Designing a minibinder against an actinomycete acyl dehydratase

The target is an acyl dehydratase from Actinomycetes: MPVDHDSVLGPWGWFEDFYPGQQMRHSRAATVGEVEGSGPAKQVMNTAQAHFNDHFLTGSPLGDERLVFGLATASLVYGLASQDTAEHAVAELGWSRLRFRAPVHHGDTIEAFTEVVSVEPGSDDRDPGTVVFRHWGRRHDGVVVFEGERSTLVRRRCS

The starting binder is a helical protein of 85 residues: SKQFRKEMLAMAESFAAWLRASGPPQAKDLAQLVVAEIEALAKQAGDAEAEAAMDALLEEMDNSPDSSPEYVDEILDKMIDFFRS

Backbone model:
Amino acid sequence: MPVDHDSVLGPWGWFEDFYPGQQMRHSRAATVGEVEGSGPAKQVMNTAQAHFNDHFLTGSPLGDERLVFGLATASLVYGLASQDTAEHAVAELGWSRLRFRAPVHHGDTIEAFTEVVSVEPGSDDRDPGTVVFRHWGRRHDGVVVFEGERSTLVRRRCS
Amino acid sequence: SKQFRKEMLAMAESFAAWLRASGPPQAKDLAQLVVAEIEALAKQAGDAEAEAAMDALLEEMDNSPDSSPEYVDEILDKMIDFFRS
Repeated sequence: MPVDHDSVLGPWGWFEDFYPGQQMRHSRAATVGEVEGSGPAKQVMNTAQAHFNDHFLTGSPLGDERLVFGLATASLVYGLASQDTAEHAVAELGWSRLRFRAPVHHGDTIEAFTEVVSVEPGSDDRDPGTVVFRHWGRRHDGVVVFEGERSTLVRRRCS
Repeated sequence: SKQFRKEMLAMAESFAAWLRASGPPQAKDLAQLVVAEIEALAKQAGDAEAEAAMDALLEEMDNSPDSSPEYVDEILDKMIDFFRS
């Protein structure tokens, strides 16, 4: 049976596949390396020493190692979730309820989880629908480090 | 501590300058990330007043549909003004 090359889109993750209360543990995890830990702060000109200078933190309640910038942590969690939640997304509508719950340091491994908060169909049954996802990231030691919601416009299967 | 608040002010001012100059399309999302990070750092540092102030800004943004650059500027000013006081 020949494979139709125009049908390379994944078979799952269309608007109709999501329902409120659905939970996912995403299959991939990622370890935060030096580049991932410092690079994003440089890209947005965040010059706070907590991200760049271990000696600044000596004796601090923040610990004595450089902290991974929250943009890096959030982006990683959303990225780890993306194959299961955003494969057929046409737009990101915004973020909300962002909270960082514990520090992340270089060498930490993060895994991601999702719960579907709500689904809202488009006005036409061919239009994309809105899915609100709640994501959280967890260090390999079991501690939740990040949570946030992402509102995403997702295509329907036969659109 | 004074050192903690000095560093948070520097972070907030540097980020706000960058955000205002670059004008990215998801400025509100990026502002949320920085306010959330400062809130978490304040909690870790034991600065309950700063933690509460940043949490209030996060809740304000969560309850507002406004994502305009003018709104984001107001949020950034409130964040910076807190640490300048």

The site spans helices, strands and loops. Binder helix 1 lies against the target stretch from V44 to F56. Helix 2 crosses a largely hydrophobic surface that includes target F69, L71, W95, L98 and F100, while helix 3 meets target R97 and R99. The structures here are modeled, so every effect on binding is a prediction and none is a measurement. Each candidate makes its swaps in the running best binder, initially the starting design.

The first candidate is E37Y, in helix 2. The original glutamate hydrogen-bonds to target H51 and the G70 backbone, and rests against F69 and F100. The swap is predicted to impair binding severely. No reliable placement emerges, perhaps because a bulky ring cannot reproduce the carboxylate's hydrogen bonds in that space.

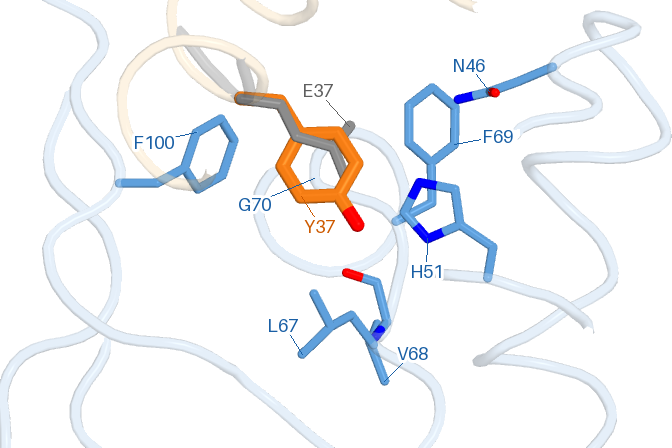
E37Y laid onto the earlier pose near target H51 and G70, with the old side chain gray, the new one orange and target residues blue. Here and below, any dashes link polar atoms that lie close in one sampled model; the text follows the consensus of the predictions, so the two can differ.

Next come A10S and D29N. Binder A10, in helix 1, has no steady partner, while D29, in helix 2, touches target G94 and W95 and hydrogen-bonds to the W95 backbone. Predicted binding is about unchanged, and neither swap is kept. S10 grazes target T47, and N29 stays against W95 without the hydrogen bond. New contacts elsewhere, such as binder L30 with target L71, may compensate.

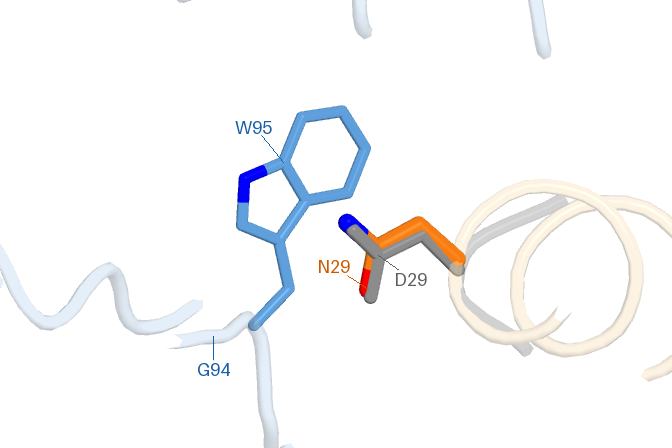
D29N beside target G94 and W95.

A36V with E37L alters neighbors in helix 2: the alanine lying on target L98 and F100, and the glutamate bonded to H51. This candidate is expected to be a much weaker binder. Its position on the target is uncertain. Leucine's side chain cannot hydrogen-bond, and valine may add crowding, but the two effects cannot be separated.

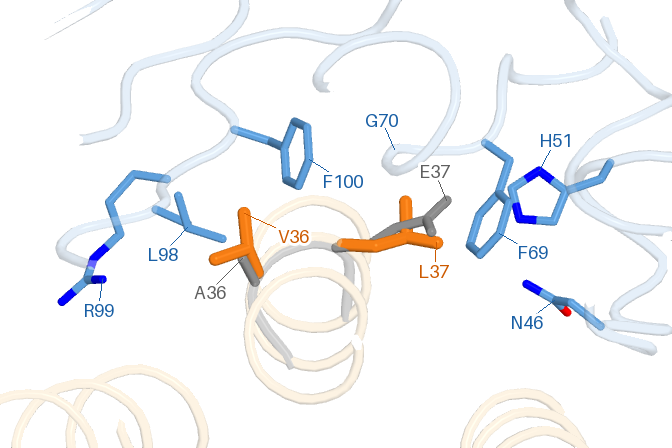
A36V and E37L overlaid on the earlier pose, near target H51, L98 and F100.

E37R with A45T reverses the charge facing target H51 and enlarges a helix 2 alanine that touches target P61. The pair is predicted to destabilize the complex greatly. There is no dependable pose to inspect, though arginine is plausibly too long and cannot accept hydrogen bonds as glutamate does.

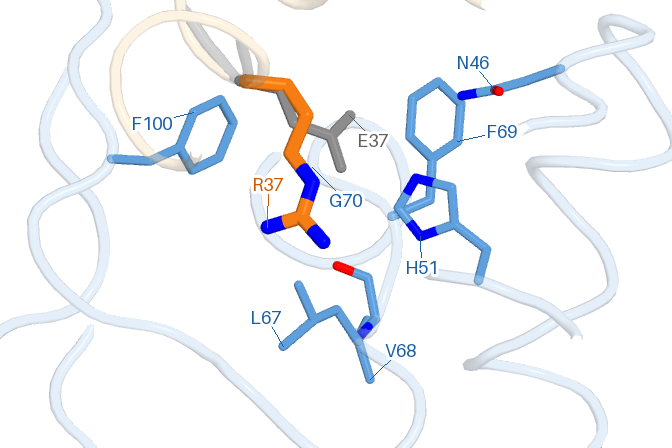
E37R overlaid on the earlier pose, among target H51, F69 and G70.

E37Y now appears with D62T. Besides the glutamate at target H51, this replaces a helix 3 aspartate that bonds to the target R97 backbone and forms a salt bridge with R99. The candidate is far inferior by the score and has no settled placement. Since E37Y alone behaves similarly, we learn little about D62T.

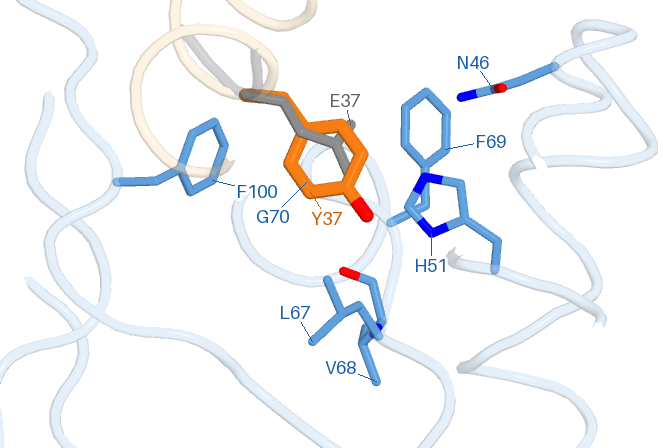
E37Y superimposed on the earlier pose, near target H51 and F100.

L58E puts an acid in helix 3 where leucine leans on target R99. It is predicted to bind more weakly. E58 keeps that contact and adds a salt bridge to R99, but binder E37 loses its hydrogen bond to target H51. An attractive local charge pair apparently need not pay for a disturbance elsewhere.

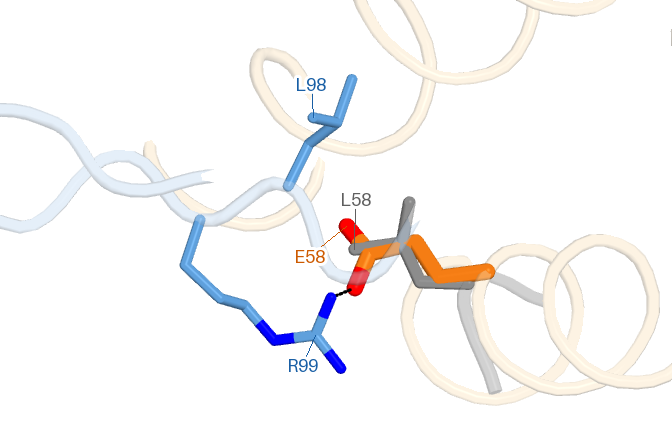
L58E beside target L98 and R99.

Q32H is tried with E37R. Binder Q32, in helix 2, bonds to the target W95 backbone and touches L98, while E37 holds target H51 and G70. Binding is predicted to be much weaker, with no trustworthy pose. The change at 37 is the likely cause, given the earlier candidates, although histidine may contribute.

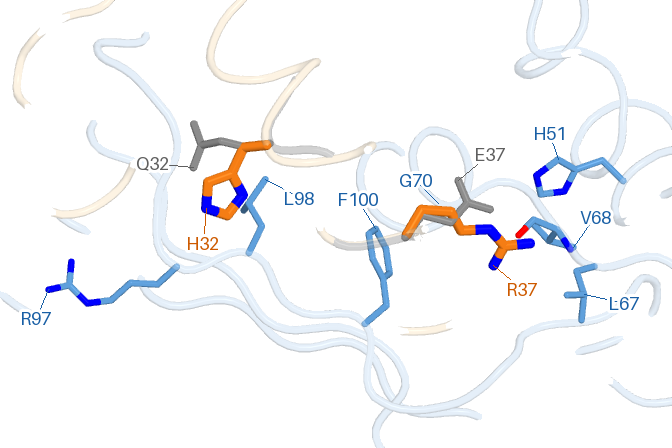
Q32H and E37R overlaid on the earlier pose, near target H51, G70 and L98.

Another candidate combines A10S, at the alanine with no steady partner, and Q44M. The helix 2 glutamine bonds to the target L62 backbone and touches L62 and P103. This design is predicted to bind more tightly, and both swaps enter the running best. M44 gives up the hydrogen bond but reaches target L67 as well as L62 and P103, suggesting that these nonpolar loop residues suit methionine. Binder S10 brushes target T47, and binder W18 gains a bond to the target Q43 backbone, so the credit may be shared.

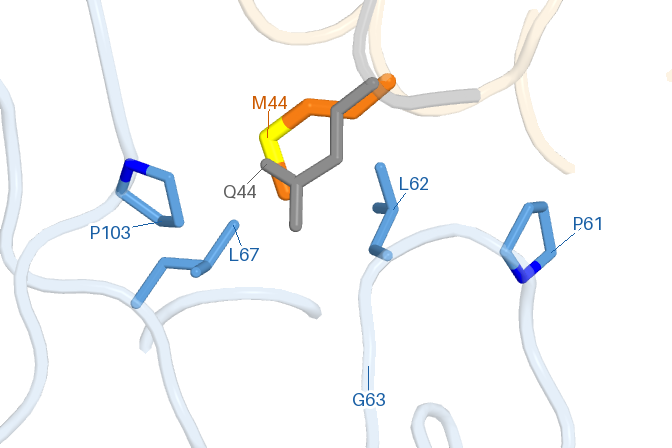
Q44M among target L62, L67 and P103.

W18F with D55P replaces that helix 1 tryptophan, which also touches target V44, and a helix 3 aspartate that forms a salt bridge with target R99. The swaps are predicted to impair binding greatly. F18 retains V44 but not the bond to Q43, and P55 has no steady target contact. Both polar losses may matter, and proline could also distort the helix.

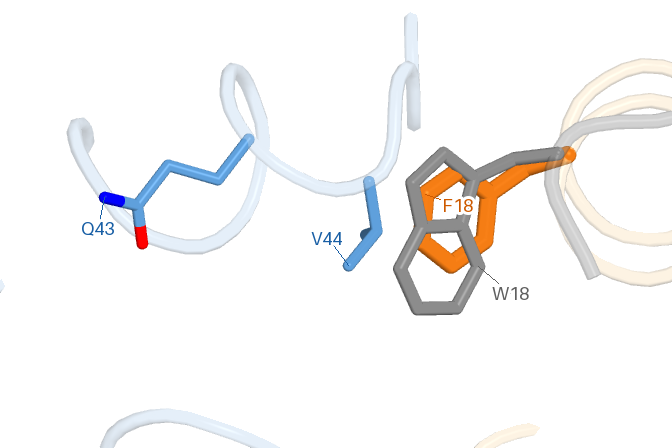
W18F beside target Q43 and V44.

L58F places an aromatic ring where leucine meets target R99. It is expected to be a far weaker binder. With no reliable pose, contacts cannot explain the result, though leucine may simply fit here better than either phenylalanine or glutamate.

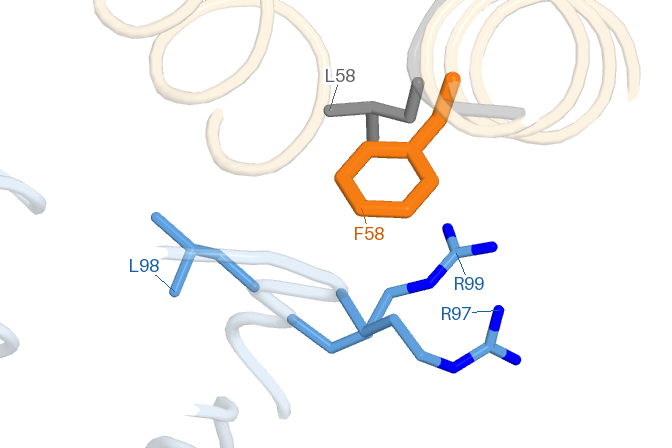
L58F near target R97, L98 and R99.

Q32K changes the glutamine that bonds to the target W95 backbone and touches L98. It is predicted to stabilize the complex and joins the running best. Lysine preserves both interactions. Binder L33 gains target A74, while helix 3 gains packing on target S96 and loses some on R97 and R99. These small rearrangements offer no clear explanation.

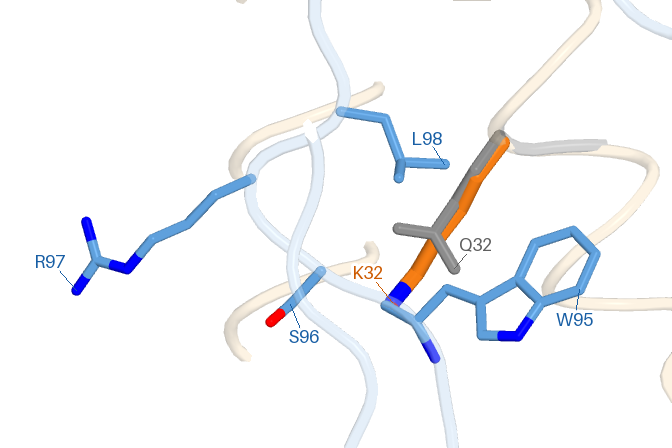
Q32K alongside target W95 through L98.

W18N with K32E replaces the tryptophan at target Q43 and V44 and reverses the charge of the lysine bonded to target W95. The candidate is far inferior by the score. N18 only skims target V44 and M45, E32 bonds to the R97 backbone instead, and the salt bridge to target R99 passes from binder D55 to D62. Losing the large ring and the donor to W95 probably both hurt.

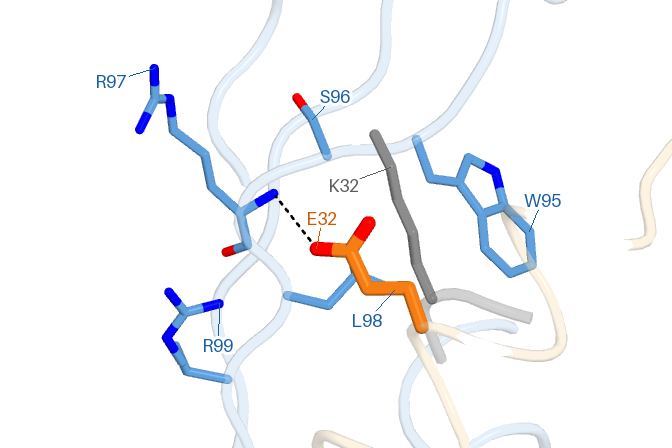
K32E alongside target W95, R97 and R99.

L33F and A40F enlarge two helix 2 residues. The leucine contacts target L71, A74, W95, L98 and F100, and the alanine contacts F100. The pair is predicted to improve binding and is carried forward. F33 trades target F100 for F146, while F40 spreads across target F100 through P103. The rings seem to cover this surface more fully, though neither is tested alone. Binder E7 also gains a hydrogen bond to target Q49.

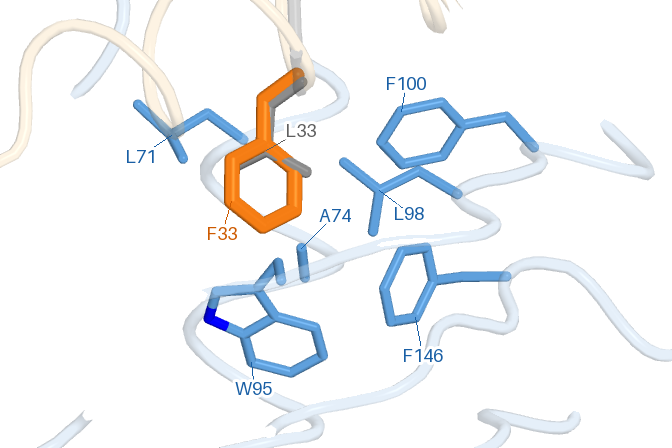
L33F among target L71, A74, W95 and F146.

L30I with E37M changes a helix 2 leucine that just reaches target L71, along with the glutamate bonded to target H51 and G70. This is expected to be a weaker binder. I30 has no steady contact, and M37 lies against target F69, G70 and F100 without hydrogen bonds. The binder shifts and loses contacts with target A48 and Q49, suggesting that the glutamate helps set its orientation.

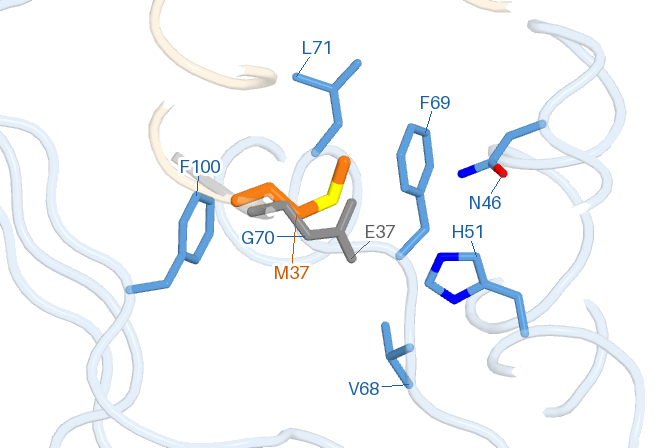
E37M near target H51, F69, G70 and F100.

E37Q with F40G neutralizes the acid at target H51 and removes the ring covering target F100 through P103. The design is predicted to bind more weakly. Q37 bonds to the backbone of target V68 and G70 but not to H51, and G40 scarcely reaches F100. Either the missing histidine bond or the lost packing could be responsible.

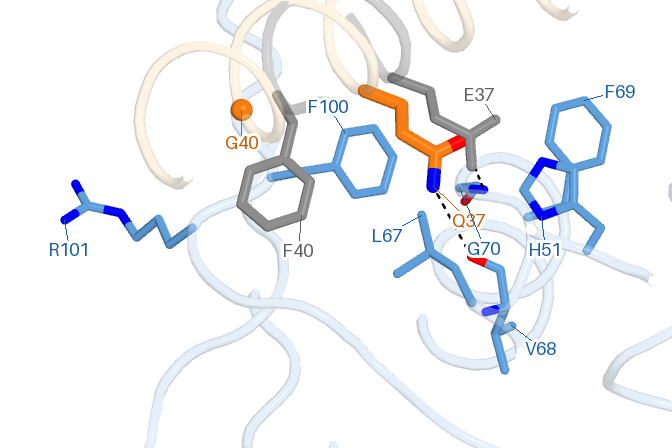
E37Q and F40G near target H51, V68, G70 and F100.

D29N is now tried alone, replacing the aspartate that touches target G94 and W95 and bonds to the W95 backbone. It is predicted to destabilize the complex greatly. N29 keeps the bond and the G94 contact but no longer packs against W95, and binder W18 loses target M45. These changes hardly explain so large an effect. The same swap was about neutral alongside A10S in the starting design, so its cost seems to depend on the surrounding sequence.

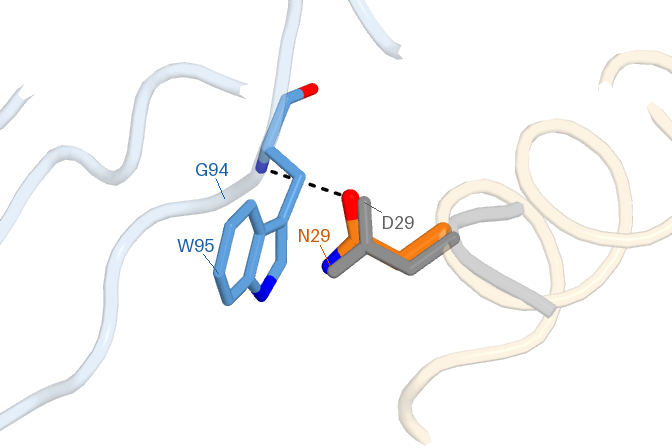
D29N next to target G94 and W95.

F40D with A45I replaces the ring on target F100 through P103 and an alanine now in light contact with target P61 and L62. Binding is predicted to be far weaker. I45 rests on target L62, but D40 reaches only F100 and R101, and binder E37 loses its bond to target H51. A short, charged side chain is probably a poor cover for this mostly nonpolar patch.

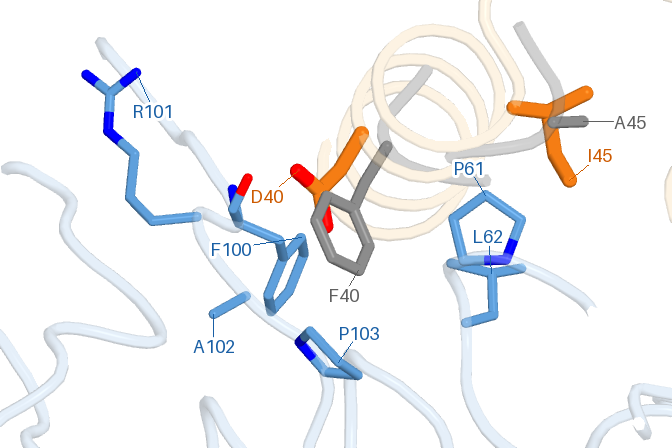
F40D and A45I near target P61, L62, F100 and P103.

A36F enlarges the helix 2 alanine that sits against target F100. It is predicted to impair binding severely. F36 touches target L98, R99 and F100, yet binder D29 loses its packing on target G94 and W95, and binder F33 loses target F146. The ring may act as a wedge, gaining contacts at its neighbors' expense.

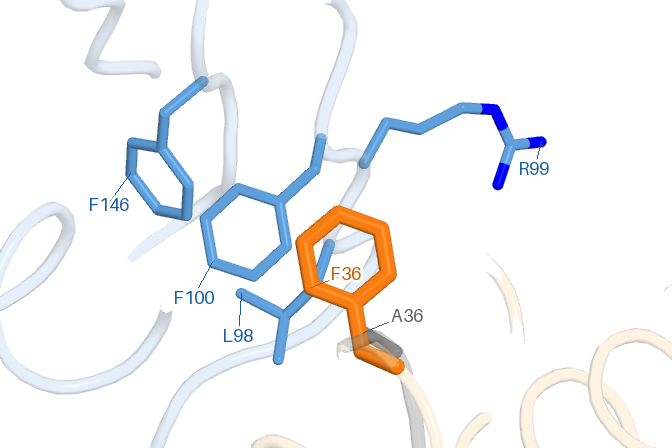
A36F near target L98, R99, F100 and F146.

The best design overall carries A10S, Q32K, L33F, A40F and Q44M. Its modeled interface is confident, and it is predicted to bind far more tightly than the start: SKQFRKEMLSMAESFAAWLRASGPPQAKDLAKFVVAEIEFLAKMAGDAEAEAAMDALLEEMDNSPDSSPEYVDEILDKMIDFFRS

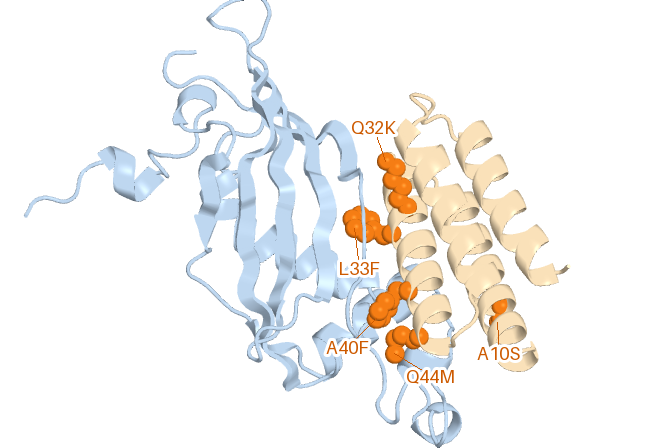
The final complex, with the target pale blue, the binder pale orange and side chains that differ from the start as orange spheres.

The predictions favor an interface centered on binder helix 2, with glutamate at 37 bonding to target H51 and G70. Every candidate that replaces it fares worse. Around it they favor phenylalanines at 33 and 40, methionine at 44 and a small alanine at 36, although the gains at 33, 40 and 44 all come from paired swaps. Aspartate at 29 and lysine at 32 suit the backbone of target W95.

On the binder's flanks, the predictions favor keeping tryptophan at 18, leucine at 58 and, less certainly, the aspartates at 55 and 62 near the target's arginines. They argue against bulk at 36, glycine or an acid at 40, and proline at 55, and against buying a new contact at the cost of those that already hold helix 2 in place.